# Substitutions in a nanobody against a nucleotidyl transferase domain protein

## The starting design

The starting design was a 112-residue nanobody (VHH), modelled against a helical surface of a polymerase nucleotidyl transferase domain-containing protein from an Actinomycetes bacterium. Nothing was measured in a lab: every structure and outcome here is a computed prediction.

Target sequence: MKNKLEELKVERVTIIELAKKHKAFNVAVFGSVARGNENSKSDIDFLVDFELGASLIDQAALRIDLCELLETEIDLISRKALRASDRNILQDAIYI

Starting binder sequence: EVQLVESGGGLVQAGGSLRLSCVASGIIIETRSMAWYRQPPGNERDWVATIFKDVRTYADSVKGRFTVSRDNAKNTLYLQMNSLEPEDTATYYCWDRSLDIWGQGTLVTVSS

The predicted pose of the binder on its target:
């Protein structure tokens, strides 16, 4: 099986379009997938921005679509929800 | 047994159109992530188009000329190819992401 970063490259365009559908943009990955040390059970951690007017329903729907598309556990975090102590996530993130 | 069988390839003049079909058996394709790839002679397979639920995406080289769709009643994936160019000459493959299975391919030759 391809590693998760390679799977993301294959699905890159579809991921971006799913994000747009749910009012999201600036899609990046972080965590073990971004560092290249994930295992088969690792979540894929996404970091996104949401447009003005997006709601928690948009965030939930995007997570569900990504989970169905990629067939793995998805953690989806809004960039604006990051705490100051989480700055390393921003520096390690790989944009789609 | 799950099978994907492509058809509809052939020889066509530049500027022409073809519609490729991929008939699936053993799975129901309605909401699955499926794609078309193509392999030009002597080259690797290149992504062409993906369909997932109501989302359709395309490689830049085919955007505006190709349309991916499916007919759930016939369990068939389609690729409508318009304004064909010699660079579109390739064997076209249907792919199912979840099972990582491919059809045998259908050859499209575009003559100048």
């Amino acid at each position: 099986m391809k590693n998760k970063l390679e799977e993301l490259k294959v699905e890159r365009v579809t991921i971006i379009e799913l994000a747009k559908k749910h009012k999201a943009f600036n899609v990046a990955v972080f965590g073990s997938v971004a560092r290249g040390n994930e295992n088969s059970k690792s979540d894929i951690d996404f970091l996104v921005d949401f447009e003005l007017g997006a709601s928690l329903i948009d965030q939930a729907a995007l997570r569900i679509d990504l989970c169905e598309l990629l067939e793995t556990e998805i953690d989806l975090i809004s960039r604006k929800a990051l705490r100051a102590s989480d700055r390393n996530i921003l520096q390690d993130a790989i944009y789609i | 047994e799950v099978q994907l069988v492509e058809s509809g390839g052939g020889l066509v003049q530049a500027g022409g159109s073809l519609r490729l079909s991929c008939v699936a058996s053993g799975i129901i394709i309605e909401t699955r992530s499926m794609a078309w790839y193509r392999q030009p002679p002597g080259n690797e397979r290149d992504w062409v188009a993906t369909i997932f639920k109501d989302v359709r995406t395309y490689a830049d080289s085919v955007k505006g000329r190709f349309t991916v769709s499916r007919d759930n009643a016939k369990n068939t994936l389609y690729l409508q190819m318009n304004s064909l160019e010699p660079e579109d000459t390739a064997t076209y493959y249907c792919w199912d992401r979840s099972l990582d299975i491919w059809g045998q391919g259908t050859l499209v030759t575009v003559s100048s």

Residues are numbered sequentially along each chain, not by an antibody scheme.

The binder's CDR2 loop supplied much of the interface. Its Phe52 lay against target Thr14, Leu18, Glu68 and Leu69, and its Thr57 against target Val13, Thr14 and Glu17. Salt bridges joined binder Lys53 to target Asp65 and Glu68, and binder Asp54 to target Lys21. Framework Trp47 rested on target Val13.

In CDR3, Arg97 paired with target Glu7 and Glu11 and hydrogen bonded to the backbone of target Leu69 and Leu70. Binder Ser98 hydrogen bonded to target Glu71.

Each variant was made from the running best, which at first was this design.

## T57V

Binder Thr57 touched target Val13 and Glu17 and hydrogen bonded to target Thr14. Valine kept its branched shape but replaced the hydroxyl with a methyl group.

According to the prediction, T57V made the binder better at holding the target, and it was carried forward. Val57 packed against all three target residues, suggesting that a snug nonpolar contact was worth more here than the hydrogen bond.

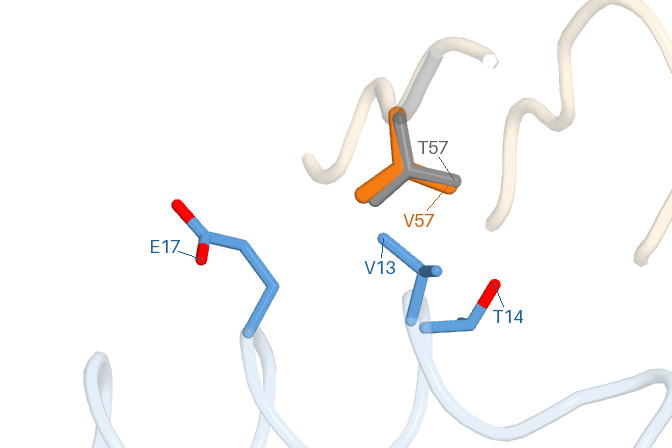
T57V beside target Val13, Thr14 and Glu17, with the old side chain gray, the new one orange and target residues blue. Dashes in these pictures mark polar contacts in a single prediction; some don't hold up in repeat predictions, and the text doesn't count them.

## D54K and V55F

In CDR2, D54K reversed the charge facing target Lys21, and V55F enlarged a side chain resting on target Glu17.

The variant was predicted to bind far less strongly and was dropped. It could not be placed on the target with confidence. Repulsion between lysines and crowding by the ring were both plausible causes.

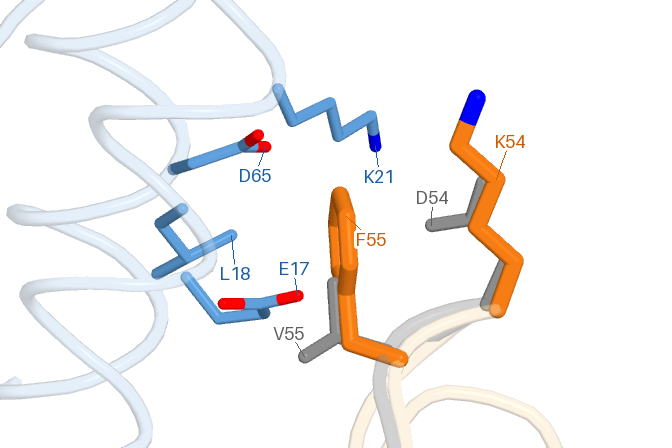
V55F and D54K laid onto the earlier design's pose, with target Glu17, Leu18, Lys21 and Asp65.

## V57L

Binder Val57, which sat against target Val13, Thr14 and Glu17, was lengthened to leucine.

Computed binding was greatly weakened relative to the running best, so valine stayed. Leu57 lost target Glu17, binder Trp47 left target Val13, and binder Arg97 stopped packing against target Leu70, although binder Ser33 gained a hydrogen bond to target Glu11. The longer side chain may have shifted the whole binder.

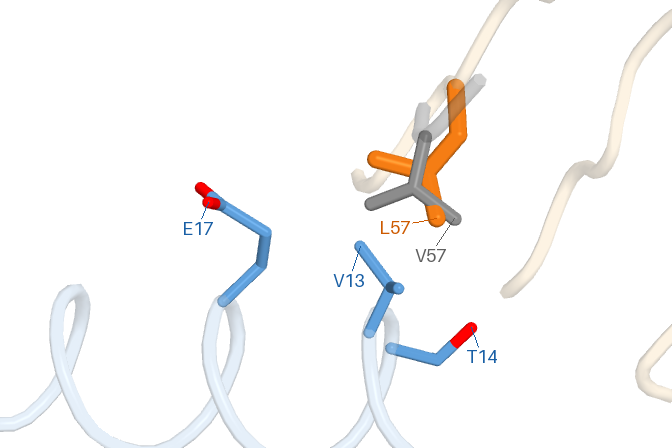
V57L with target Val13, Thr14 and Glu17.

## D100N

Asp100 in CDR3 had no lasting contact with the target. Asparagine removed its charge while keeping its size.

The predicted verdict on D100N was essentially unchanged binding, and it was not adopted. Asn100 also found no regular partner, so this charge probably mattered little.

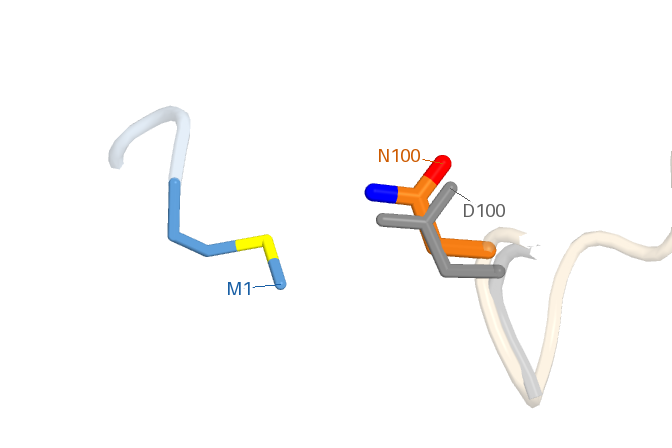
D100N with target Met1.

## F52L and S98N

In the running best, binder Phe52 touched target Leu18, Glu68 and Leu69, while binder Ser98 hydrogen bonded to target Glu71. They became leucine and asparagine.

Modelled binding was far worse than that of the running best, which stayed in place. No reliable pose emerged, and this pair alone could not distinguish the loss of the ring from the change in CDR3.

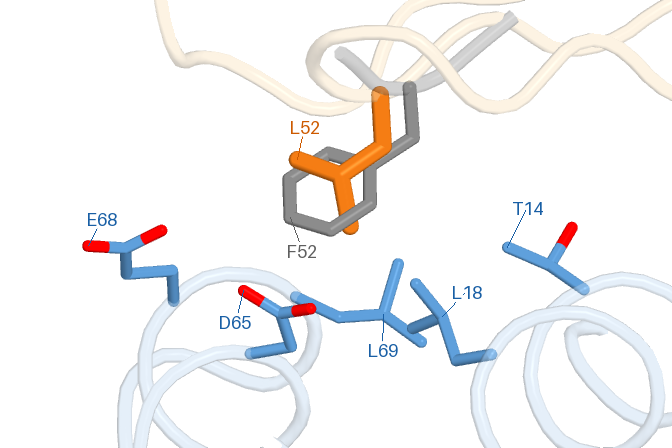
F52L with target Thr14, Leu18, Asp65, Glu68 and Leu69.

## K53R and V57Y

K53R kept the positive charge that paired with target Asp65 and Glu68. V57Y put a large ring where valine met target Val13, Thr14 and Glu17.

According to the prediction, the pair made the binder much worse at holding the target, and it was discarded. Its placement was uncertain. Given the leucine result at position 57, tyrosine was probably too bulky, though arginine may have contributed.

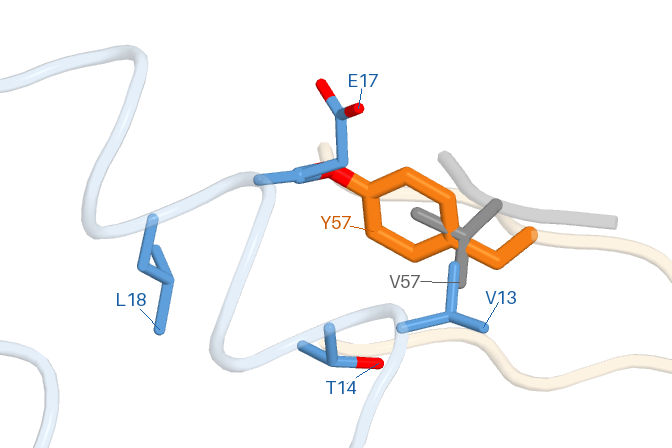
V57Y with target Val13, Thr14, Glu17 and Leu18.

## F52L

This time leucine replaced binder Phe52 alone, removing the ring that lay against target Leu18, Glu68 and Leu69.

The F52L variant was expected to bind far less strongly, so phenylalanine remained. There was no dependable pose from which to read contacts. Since leucine is also hydrophobic, the site seemed to need the broad, flat surface of an aromatic ring.

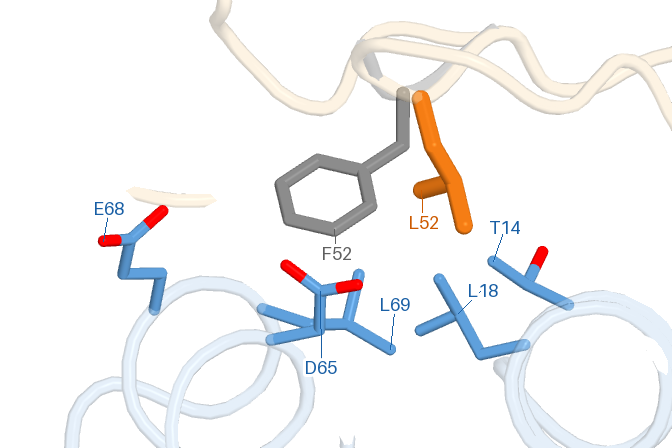
F52L laid onto the earlier design's pose, with target Thr14, Leu18, Asp65, Glu68 and Leu69.

## F52Y and V57Y

Tyrosine replaced both binder Phe52, next to target Leu18, Glu68 and Leu69, and binder Val57, next to target Val13, Thr14 and Glu17.

The computed call was sharply weakened binding relative to the running best, and neither substitution was kept. The variant found no convincing position on the target. Crowding at position 57 could again explain this, leaving the effect of F52Y unknown.

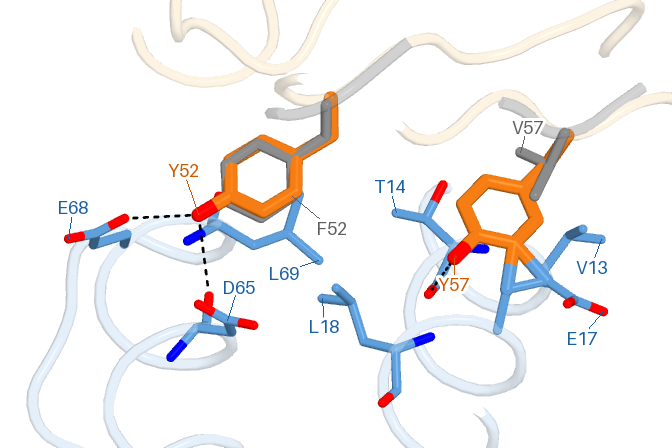
F52Y and V57Y with target Val13, Thr14, Glu17, Leu18, Asp65, Glu68 and Leu69.

## K53N

Binder Lys53 formed salt bridges with target Asp65 and Glu68. Its replacement, asparagine, was shorter and neutral.

The predicted verdict on K53N was reduced binding, and lysine stayed. Asn53 made only a hydrogen bond to target Glu68, probably a poor exchange for a positive charge reaching both carboxylates.

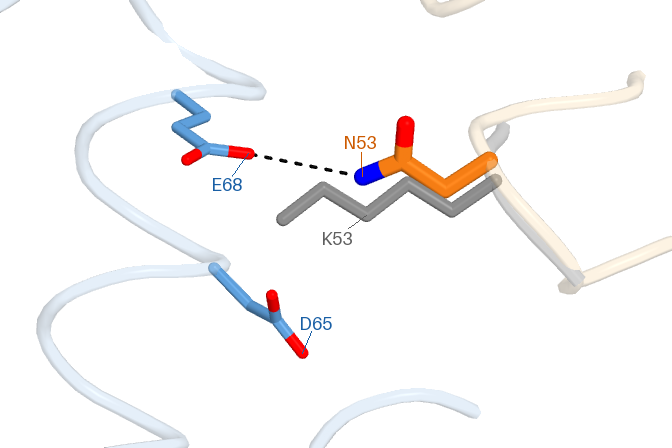
K53N with target Asp65 and Glu68.

## F52Y and K53L

F52Y added a hydroxyl to the ring facing target Leu18, Glu68 and Leu69. K53L removed the charge paired with target Asp65 and Glu68.

Predicted binding was far worse than that of the running best, and the pair was set aside. Tyr52 touched target Thr14, Leu18 and Leu69 and hydrogen bonded to the backbone of target Asp65 and Leu69. Leu53 merely leaned on target Asp65, while binder Asp54 gained packing against target Lys21. The lost salt bridges were a likely cost, but neither substitution was tested alone.

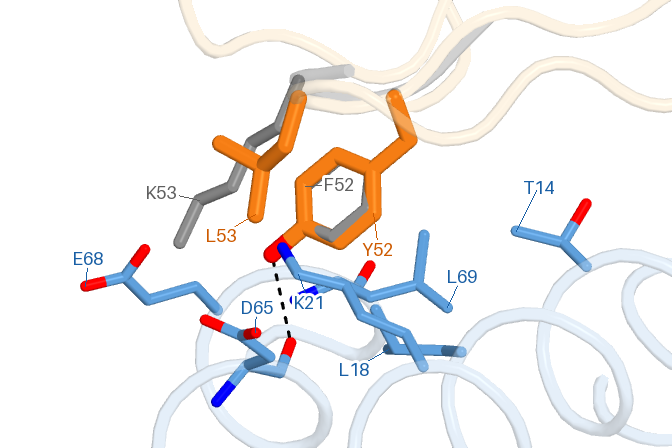
F52Y and K53L with target Thr14, Leu18, Lys21, Asp65, Glu68 and Leu69.

## T31S and D54T

Thr31 in CDR1, which had no consistent target contact, became serine. Binder Asp54, the partner of target Lys21, became threonine.

According to the prediction, these substitutions left the binder much worse at holding the target, and both were dropped. Ser31 stayed out of the interface, and Thr54 only grazed target Lys21. Losing the salt bridge was the likelier cause, although an effect of T31S could not be excluded.

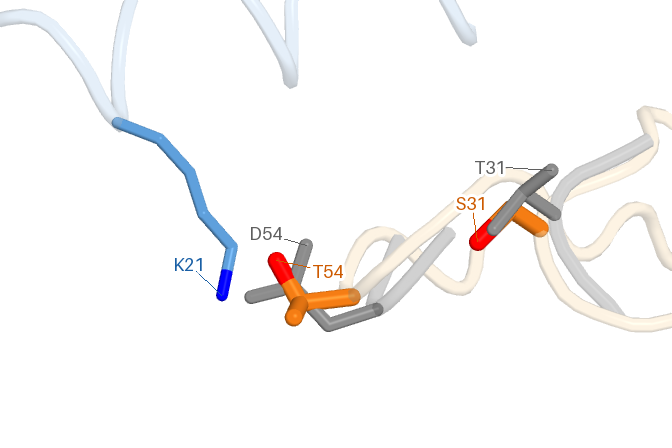
D54T and T31S with target Lys21.

## V55L

Binder Val55, resting on target Glu17, was extended by one carbon to leucine.

The V55L variant was predicted to bind about as strongly as the running best and did not replace it. Leu55 reached target Leu18 as well as Glu17. There appeared to be room for modest growth, but little to gain from it.

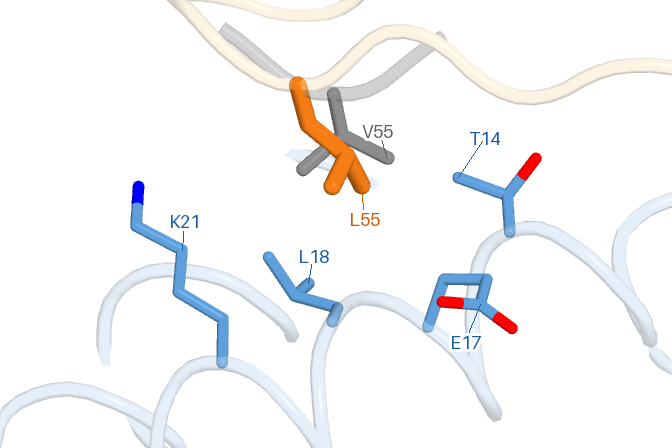
V55L with target Thr14, Glu17, Leu18 and Lys21.

## V55F

The same binder valine beside target Glu17 was next changed to phenylalanine.

Computed binding was greatly weakened relative to the running best, so valine remained. Yet Phe55 touched more of the target: Thr14, Glu17, Leu18 and Lys21. The contacts alone did not explain the loss, though a rigid ring may have fitted against the helix only with strain.

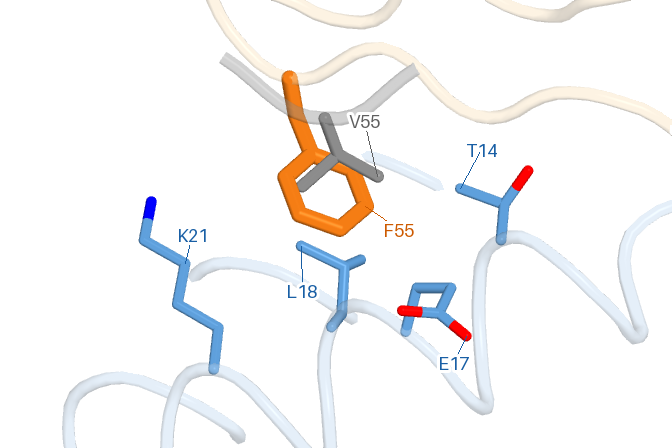
V55F with target Thr14, Glu17, Leu18 and Lys21.

## S33N

Ser33 in CDR1 only brushed target Glu11 and Leu69. Asparagine gave it a longer polar side chain.

The modelled verdict on S33N was roughly unchanged binding, and serine was retained. Asn33 hydrogen bonded to target Glu11 and lay against target Leu69. The cost of stripping water from the amide may have offset these gains.

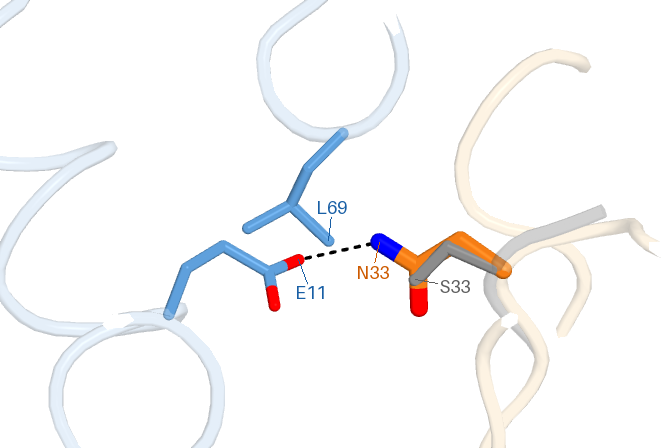
S33N with target Glu11 and Leu69.

## I29L and L99G

Ile29 in CDR1 became leucine, and Leu99 in CDR3 became glycine. Neither had been in regular contact with the target.

Predicted binding was better than that of the running best, and both substitutions were carried forward alongside T57V. The new residues also stayed off the target, but contacts shifted elsewhere. Binder Ser33 gained a hydrogen bond to target Glu11, and binder Trp95 and Arg97 settled against target Val10, while Arg97 gave up packing against target Leu70. The loops may have adjusted, perhaps helped by glycine's flexible backbone, but the credit could not be divided.

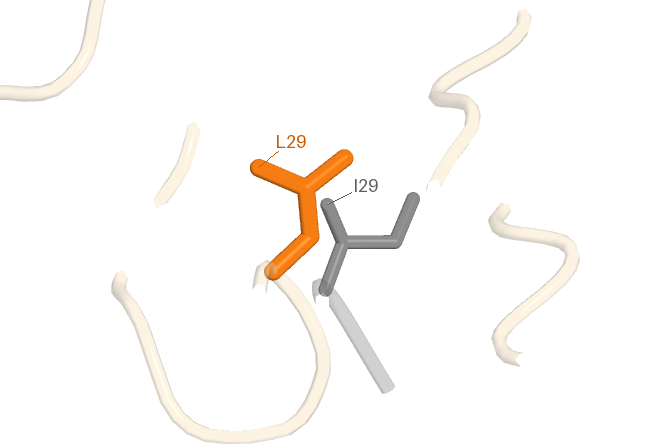
I29L, with no target residue close enough to be drawn.

## F52L and S98W

In the new running best, binder Phe52 touched target Thr14, Leu18, Glu68 and Leu69, and binder Ser98 still hydrogen bonded to target Glu71. They became leucine and tryptophan.

According to the prediction, the pair made the binder far worse at holding the target, and it was rejected. No trustworthy pose was found. F52L had done as much alone, so little could be inferred about S98W.

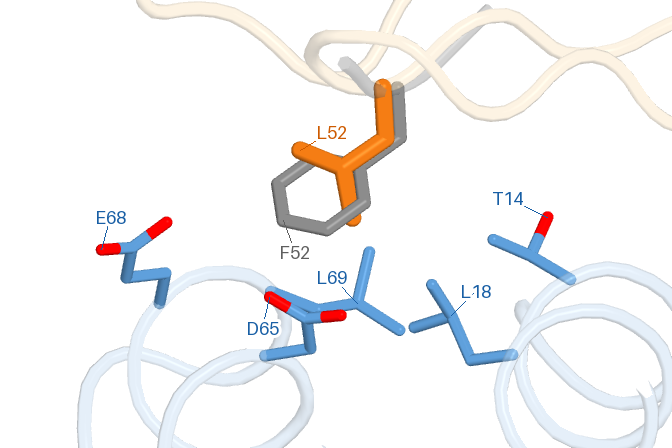
F52L with target Thr14, Leu18, Asp65, Glu68 and Leu69.

## S33T

Binder Ser33 now hydrogen bonded to target Glu11. Threonine kept the hydroxyl and added a methyl group.

The S33T variant was expected to bind less strongly and was not kept. Thr33 touched target Leu69 but lost the hydrogen bond, while binder Arg97 left target Val10 and gained a salt bridge with target Glu71. Branching close to the backbone may have turned the hydroxyl away from target Glu11, which both serine and asparagine could reach.

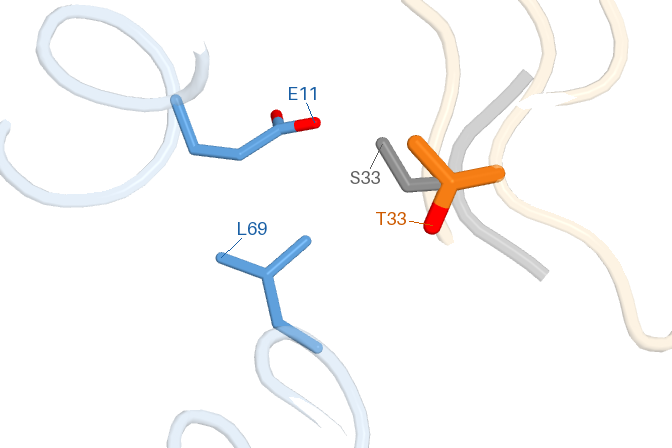
S33T with target Glu11 and Leu69.

## F52W

Binder Phe52, against target Thr14, Leu18, Glu68 and Leu69, was enlarged to tryptophan.

Computed binding was about unchanged relative to the running best, so phenylalanine stayed. Trp52 kept target Leu18, Glu68 and Leu69 and exchanged Thr14 for Asp65, while binder Lys53 lost its salt bridge to that aspartate. The larger ring seemed to preserve the aromatic packing, with any gain perhaps cancelled by the lost charge pair.

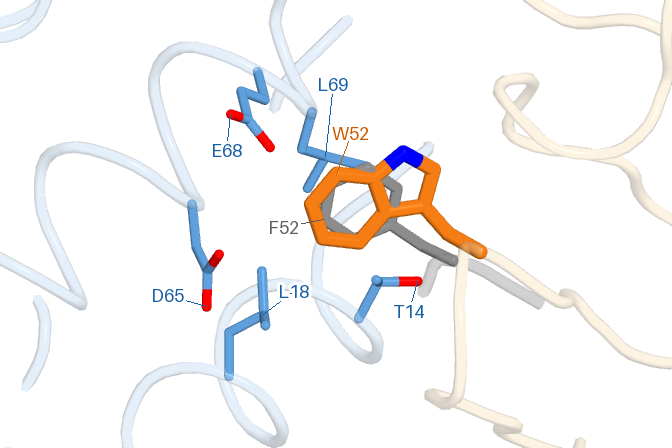
F52W with target Thr14, Leu18, Asp65, Glu68 and Leu69.

## The final design

The overall best carried I29L, T57V and L99G. It was predicted to bind far better than the starting design, with moderate confidence in the modelled interface.

Final binder sequence: EVQLVESGGGLVQAGGSLRLSCVASGIILETRSMAWYRQPPGNERDWVATIFKDVRVYADSVKGRFTVSRDNAKNTLYLQMNSLEPEDTATYYCWDRSGDIWGQGTLVTVSS

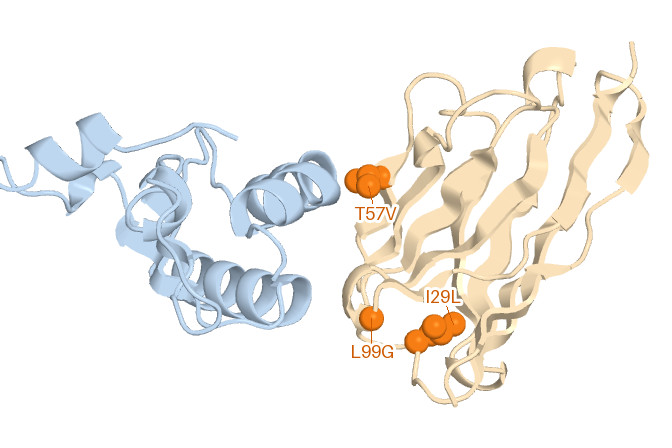
The whole final complex, with the target pale blue, the binder pale orange and the side chains changed by I29L, T57V and L99G as orange spheres.

## What this target wants from a binder

The predictions favored an aromatic ring at binder position 52, either phenylalanine or tryptophan, against target Leu18, Glu68 and Leu69. Beside it they favored complementary charges: binder Lys53 for target Asp65 and Glu68, and probably binder Asp54 for target Lys21. Compact nonpolar side chains suited the helix around target Glu17, with valine at binder position 57 and valine or leucine at 55.

Elsewhere in the final model, binder Arg97 paired with target Glu7 and Glu11 and joined binder Trp95 against target Val10. Binder Trp47 covered target Val13, and binder Arg32 and Ser98 engaged target Glu71. None of these binder residues was varied alone. Binder position 33 appeared to prefer a small polar side chain able to reach target Glu11, and binder Leu29 and Gly99 were favored as a pair from outside the interface.

The predictions argued against leucine at binder position 52, removing the charges at 53 or 54, phenylalanine at 55, side chains larger than valine at 57, and threonine at 33.